Substitutions in a minibinder against a bacterial synthase

A phenylalanine lies among valines and isoleucines on the strands that form this binding site, with charged residues and loops around them. The target is bacterial 2-C-methyl-D-erythritol 2,4-cyclodiphosphate synthase, and the binder is a 68-residue protein of three helices.

The target sequence is: MNSENLFVGIGFDSHRFKKGNGLILAGVFIPFDKSFDAHSDGDIVCHSIIDAILGALPIEFEYNNIGTIFPDNDPKFKNANSLELLNTVVTKISNEFLINNCDVIVVLQEPKLRDYLNDMISNLKRILKTERVNIKPKTGEFMGFIGNKEGAAAFSVISISKKRS

The starting binder sequence is: GDDDDDDDDDFSDRLLFEILLSIARSAGGTVEDARRALQLFRDAFRSNDEEDFIAALRAFARDLLERR

A model of the two together, with the target as the first chain:
Amino acid sequence: MNSENLFVGIGFDSHRFKKGNGLILAGVFIPFDKSFDAHSDGDIVCHSIIDAILGALPIEFEYNNIGTIFPDNDPKFKNANSLELLNTVVTKISNEFLINNCDVIVVLQEPKLRDYLNDMISNLKRILKTERVNIKPKTGEFMGFIGNKEGAAAFSVISISKKRS
Amino acid sequence: GDDDDDDDDDFSDRLLFEILLSIARSAGGTVEDARRALQLFRDAFRSNDEEDFIAALRAFARDLLERR
């Protein structure tokens, strides 16, 4: 494998909870008596993956930041959910890069994610166009607000390869 | 105190190792690279500064890629 064409990015996102009826993680609605306290759907999984992809891209790449991918005043993106935003990011890079793998660690006390993991992984595999997707839920008993059942965090690691041309 | 917090040890080692292992495997490194980083990061990891932690993880990934 030619390491000169390999890039790795790390992403992170976290939100506190507020009263609500569920979480959205990797585009999957998970019933819960709280929701993310965020201006968006608060999908920390999708947001951390976007952050990881942007961090992996070389500086000279045209779409290496949020502003170049989502132009100001484009109404197409104003109401998009986080999974749609992730799809846009992947589409913009897909002519030059392939996503090799996506590893996600989700840190939260509740709710349990076990029954939703397959749907979450399925969504990400479809968007990222790779079978190498893993999501590991962990409890964060001692991570401040997460340990107090007051929020959640996600870490994502993405590797990408530049396509040969 | 902090020295006797058994719960903190579980979280720090387990979560940190999983993150480091994911990075190492993605960057073409090995489990042993992750183990070495765990010992280094454990010593540096007393900071509550999230941005410094994330920057250190990115540097670890870059160091592995440059070694290749």
């Amino acid at each position: 494998m030619n390491s000169e064409n390999l890039f790795v990015g790390i992403g992170f996102d976290s939100h506190r909870f507020k009263k609500g009826n569920g979480l959205i993680l990797a585009g999957v609605f998970i019933p819960f008596d709280k929701s993310f306290d965020a201006h968006s759907d608060g999908d920390i999984v999708c947001h951390s993956i976007i952050d990881a992809i942007l961090g992996a891209l070389p500086i000279e790449f045209e779409y290496n930041n949020i502003g170049t991918i989502f132009p100001d005043n484009d109404p197409k993106f104003k109401n998009a959910n986080s999974l749609e935003l992730l799809n846009t990011v992947v589409t913009k890079i897909s002519n030059e890069f392939l996503i090799n793998n996506c590893d996600v660690i989700v840190v939260l006390q509740e709710p349990k994610l076990r029954d939703y993991l397959n749907d979450m992984i399925s969504n990400l595999k479809r968007i990222l166009k790779t079978e190498r997707v893993n999501i590991k839920p962990k409890t964060g008993e001692f991570m401040g607000f997460i340990g107090n059942k007051e929020g959640a965090a996600a870490f994502s690691v993405i590797s990408i390869s530049k396509k040969r041309s | 105190g902090d020295d006797d917090d058994d719960d903190d040890d579980d979280f720090s080692d387990r979560l940190l190792f999983e993150i480091l292992l994911s990075i190492a495997r993605s960057a073409g490194g090995t489990v042993e690279d992750a183990r070495r980083a765990l010992q280094l990061f454990r010593d540096a990891f007393r900071s509550n500064d999230e941005e410094d932690f994330i920057a250190a993880l990115r540097a670890f990934a870059r160091d592995l890629l440059e070694r290749r």

All structures and binding outcomes here come from computation, and none has been measured. Each design is made from, and compared with, the best one so far, called the template.

Binder Leu65, on helix 3, rests against target Leu6, Phe7 and Val8. Which way does binding move with Leu65 to Phe? Predicted binding deteriorates, so leucine stays. The ring touches only Leu6, while binder Phe53 gains target Phe145 and binder Ile23 loses target Val157. A rigid ring may fit poorly beside Val8.

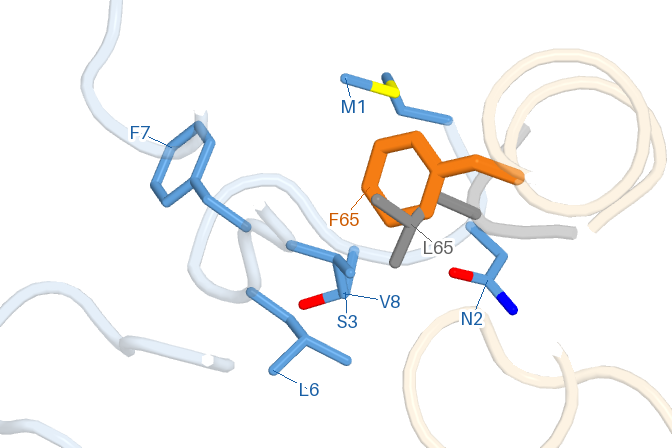
Leu65 to Phe, with the old side chain gray, the new one orange, and target residues including Leu6, Phe7 and Val8 blue. In every panel, a dashed line is a polar contact in that particular model; some don't hold up in repeat predictions, and the text doesn't count them.

Is complex formation favoured or disfavoured by Leu65 to Ile, at that same patch? Neither, in the prediction, and the template stands. Isoleucine keeps target Leu6 and Val8 but gives up Phe7, suggesting that the Phe7 contact is dispensable.

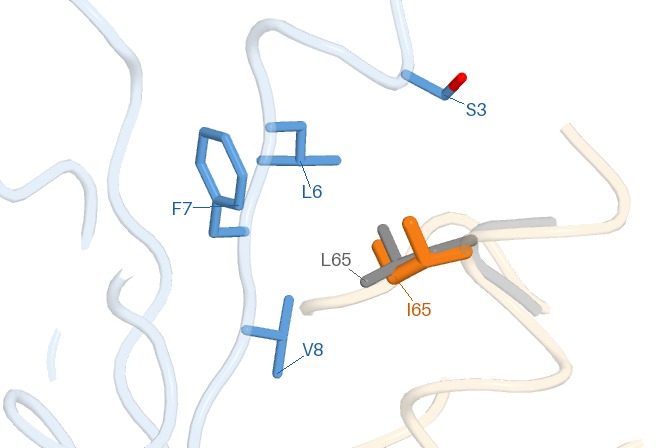
Leu65 to Ile beside target Leu6, Phe7 and Val8.

Binder Glu50, on helix 3, leans on target Phe12. How does Glu50 to Asp affect affinity? Computed affinity is about the same, and the substitution is not kept. The shorter acid has no lasting contact and the binder shifts, so glutamate probably contributes little here.

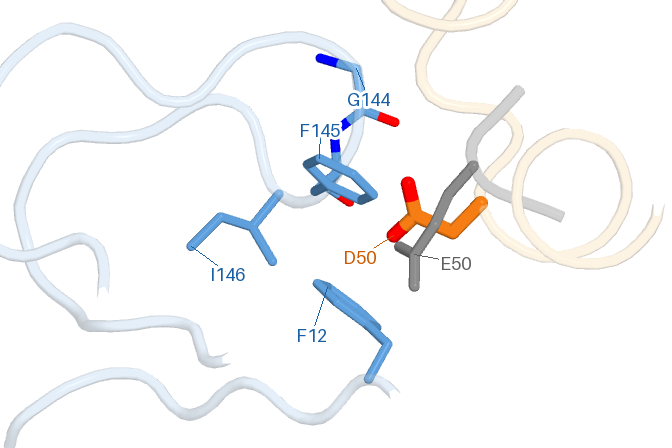
Glu50 to Asp with target Phe12, Phe145 and Ile146.

Binder Ala27, on helix 1, grazes target Val8. In which direction does Ala27 to Tyr take binding? Predicted binding falls sharply, and alanine stays. The binder can no longer be placed reliably, leaving no contacts to interpret. There may simply be too little room for tyrosine.

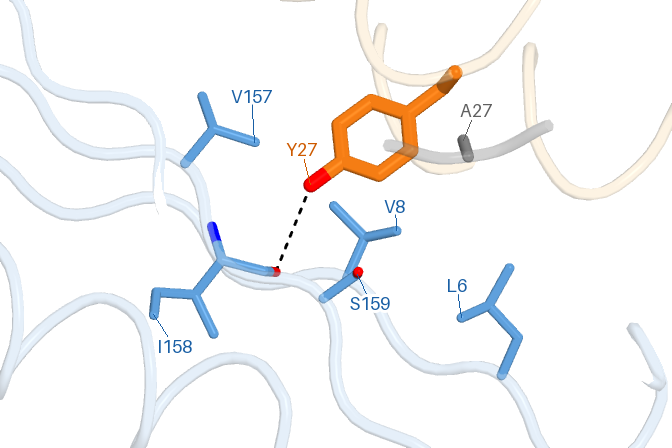
Ala27 to Tyr with target Leu6, Val8 and Val157.

Binder Glu18, on helix 1, forms a salt bridge with target Lys136 and touches Lys138, while binder Glu50 meets target Phe12. Do Glu18 to Asp and Glu50 to Met together favour or disfavour the complex? It is strongly favoured in the prediction, and this design becomes the template. Asp18 pairs with Lys138, and Met50 lies against target Phe12 and Met143. A flexible, nonpolar methionine plausibly suits those neighbours better than an acid, but neither substitution can take the credit alone.

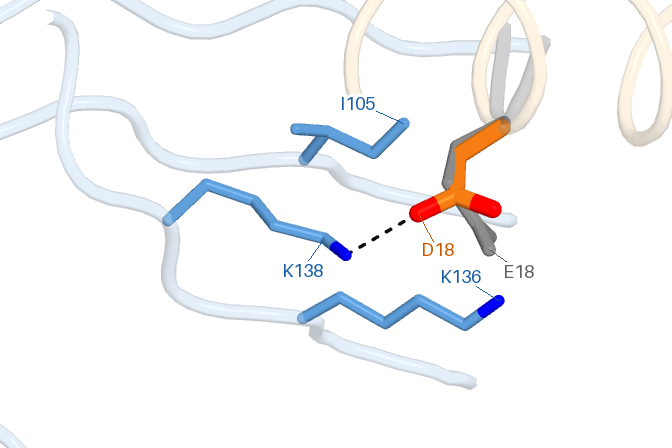
Glu18 to Asp with target Ile105, Lys136 and Lys138.

In this template, binder Phe11 on helix 1 touches target Glu141, and binder Phe45 on helix 2 touches target Phe142. What do Phe11 to Glu and Phe45 to Gln do to affinity? They have no discernible predicted effect, and neither is kept. Glu11 only brushes target Thr139 and Phe142, and Gln45 has no regular partner. Both rings' loop contacts appear expendable in this setting.

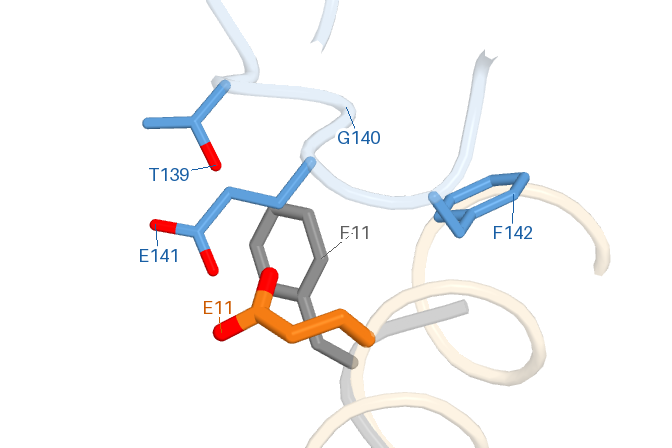
Phe11 to Glu beside target Thr139, Glu141 and Phe142.

Binder Arg46, on helix 2, makes no persistent contact, while binder Met50 lies on target Phe12 and Met143. Which way does binding go with Arg46 to Leu plus Met50 to Asp? Modelled binding deteriorates greatly, so the template stands. Neither new residue engages the target, and binder Phe53 and Ile54 both lose target Phe155. Losing methionine's nonpolar packing is a likely cause, though an effect of Leu46 cannot be excluded.

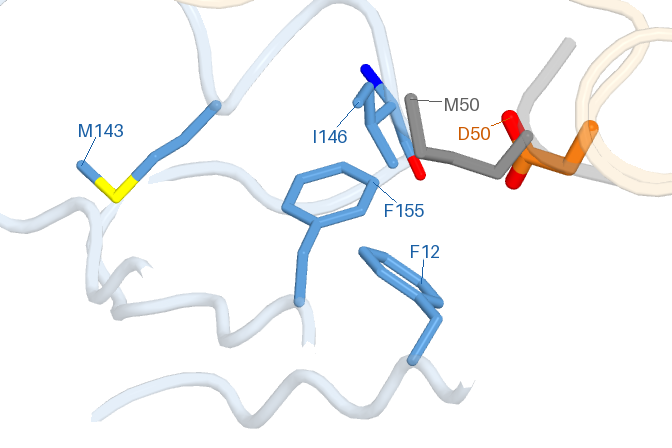
Met50 to Asp with target Phe12, Met143 and Phe155.

Binder Asp8, on helix 1, sits near the like charge of target Glu141. Is association favoured or disfavoured by Asp8 to Glu? It is predicted to be unaffected, and aspartate stays. Glutamate makes no sustained contact, so any repulsion it relieves is probably weak.

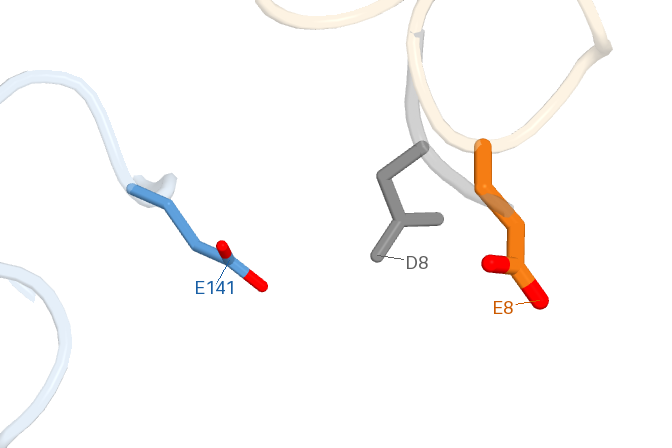
Asp8 to Glu with target Glu141.

Binder Ser12, on helix 1, has no consistent partner on the target. What is the effect of Ser12 to Met on affinity? Predicted affinity increases, and the substitution is carried forward. Methionine reaches target Phe142, probably burying aromatic surface that serine is too short to cover.

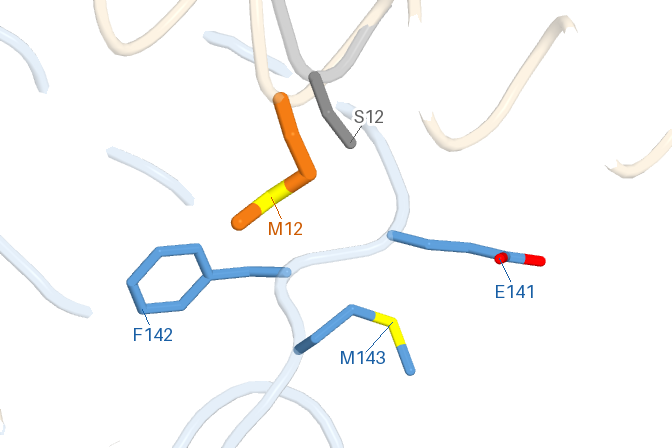
Ser12 to Met beside target Glu141, Phe142 and Met143.

Binder Ser22, on helix 1, hydrogen-bonds to target Asp103 and touches Val157. Does binding move up or down with Ser22 to Ala? The prediction shows no clear change, and serine stays. Alanine still fits against both residues without the hydrogen bond, suggesting that this bond adds little.

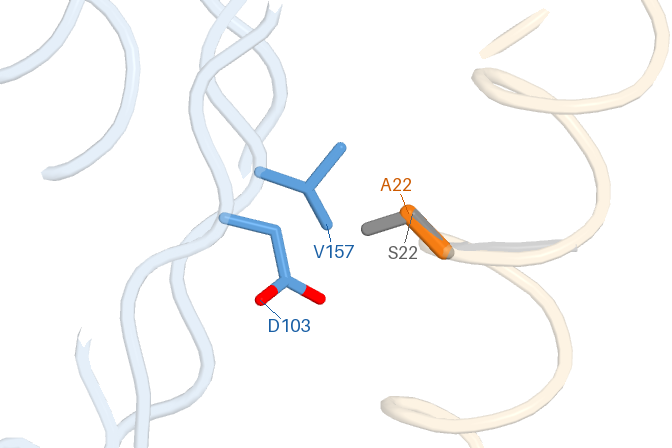
Ser22 to Ala with target Asp103 and Val157.

Binder Arg58, on helix 3, lies along target Ile10, hydrogen-bonds to its backbone and forms a salt bridge with target Asp51. Does Arg58 to Lys favour or disfavour the complex? Neither, as modelled, and arginine stays. Lysine merely skims Ile10 and loses the polar interactions. The contacts do not explain why this costs so little.

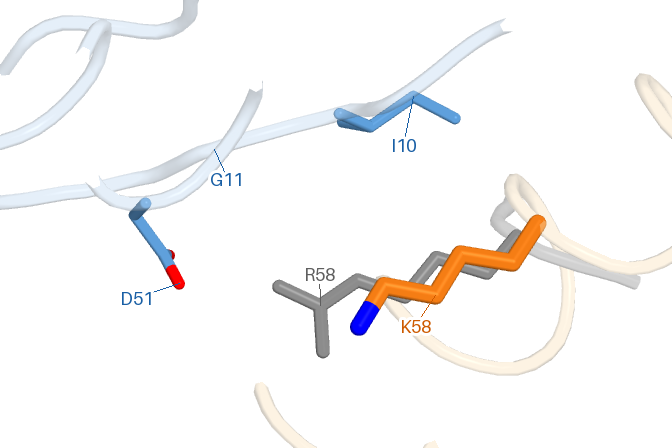
Arg58 to Lys with target Ile10, Gly11 and Asp51.

Binder Ile19, on helix 1, sits against target Phe155. How does affinity respond to Ile19 to Tyr? Computed affinity decreases steeply, and isoleucine stays. Tyrosine touches target Ile10, Ile105, Phe155 and Val157 and hydrogen-bonds to the backbone of Gly11 and Ser156. Binder Ser22 and Ile54 also gain contacts, but binder Leu15 and Phe45 lose target Phe142, and binder Phe11 loses target Lys138. The bulky ring may lever the binder away from the loop, at a cost that its added contacts cannot repay.

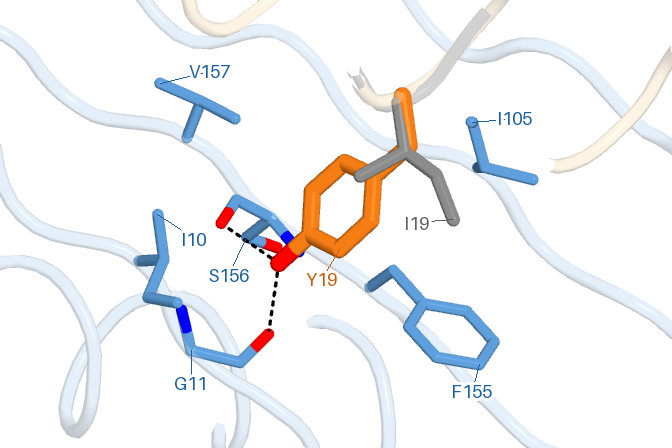
Ile19 to Tyr among target Ile10, Ile105, Phe155 and Val157.

Binder Leu65 still covers target Leu6, Phe7 and Val8. In which direction does binding change with Leu65 to Lys? It goes down in the prediction, so leucine remains. Lysine touches Leu6 and hydrogen-bonds to its backbone, but leaves Phe7 and Val8. Phenylalanine also loses Val8 whereas isoleucine keeps it, which points to Val8 as the contact that matters.

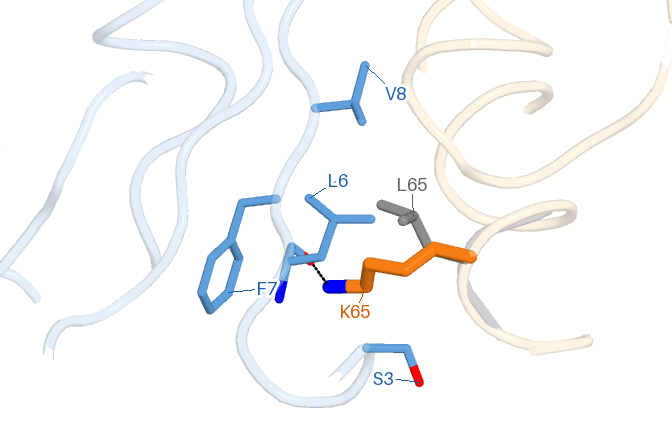
Leu65 to Lys beside target Leu6, Phe7 and Val8.

Binder Leu15, on helix 1, nestles among target Ile105, Val107, Lys138 and Phe142. Is complex formation favoured or disfavoured by Leu15 to Phe? It is predicted to be favoured, and this design becomes the template. The ring keeps those neighbours and adds target Met143 and Phe155, probably filling the space between strands and loop more completely. Binder Phe45 also gains Met143, while binder Phe11 loses target Lys138 and Gly140, and binder Asp8 eases away from target Glu141.

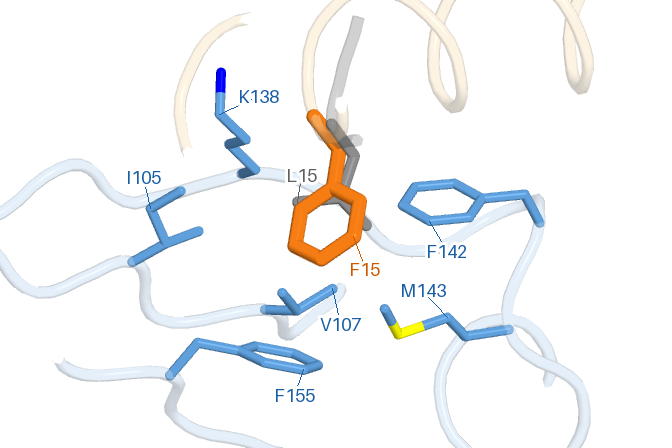
Leu15 to Phe among target Ile105, Val107, Lys138, Phe142, Met143 and Phe155.

Binder Asp8 now lightly touches target Glu141 and Phe142, and the binder's terminal Arg68 rests on target Ser3 and Leu6. How do Asp8 to Ala and Arg68 to Ser affect affinity? Expected affinity is about the same, and neither is kept. Ala8 settles against Glu141, while Ser68 only grazes Ser3. Both effects may be small, or they may cancel.

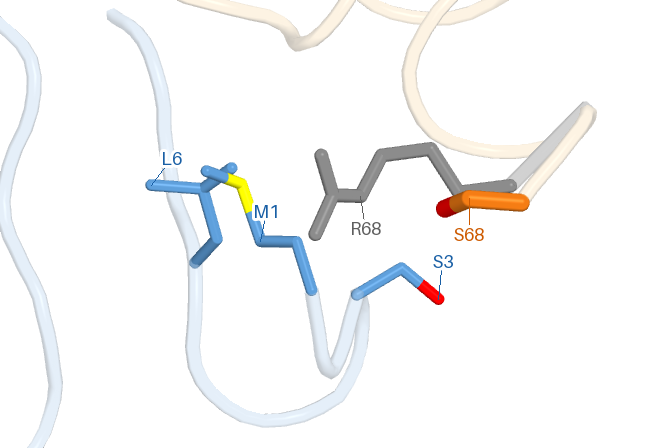
Arg68 to Ser with target Met1, Ser3 and Leu6.

Binder Ser26, on helix 1, touches target Val8 and hydrogen-bonds to Asn101. Which way does Ser26 to Ala move binding? Predicted binding holds level, and serine stays. Alanine keeps the Val8 contact, so the hydrogen bond seems dispensable.

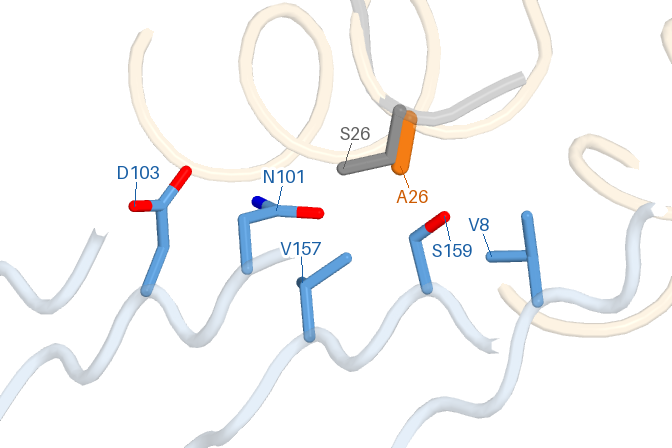
Ser26 to Ala with target Val8 and Asn101.

The best design carries Ser12 to Met, Leu15 to Phe, Glu18 to Asp and Glu50 to Met. Its interface is modelled with confidence, and its predicted binding is far better than that of the starting binder.

Its sequence is: GDDDDDDDDDFMDRFLFDILLSIARSAGGTVEDARRALQLFRDAFRSNDMEDFIAALRAFARDLLERR

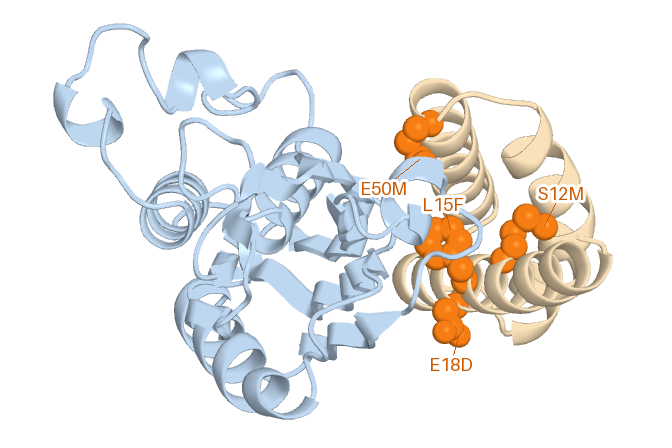
The final complex, with the target pale blue, the binder pale orange, and the substituted side chains Met12, Phe15, Asp18 and Met50 as orange spheres.

Against this target, the predictions favour well-fitted nonpolar side chains across the strands and the neighbouring loop. The clearest cases are methionine at binder position 12, reaching target Phe142, and phenylalanine at 15, spanning target Phe142, Met143 and Phe155. Methionine at binder position 50, on target Phe12, and aspartate at 18, beside target Lys136 and Lys138, are favoured as a pair. Binder position 19 suits isoleucine, and 65 suits leucine or isoleucine in contact with target Val8.

The polar interactions of binder Ser22, Ser26 and Arg58 can each be given up at little predicted cost. The predictions argue against tyrosine at binder positions 19 and 27, phenylalanine or lysine at 65, and probably an acid in place of methionine at 50.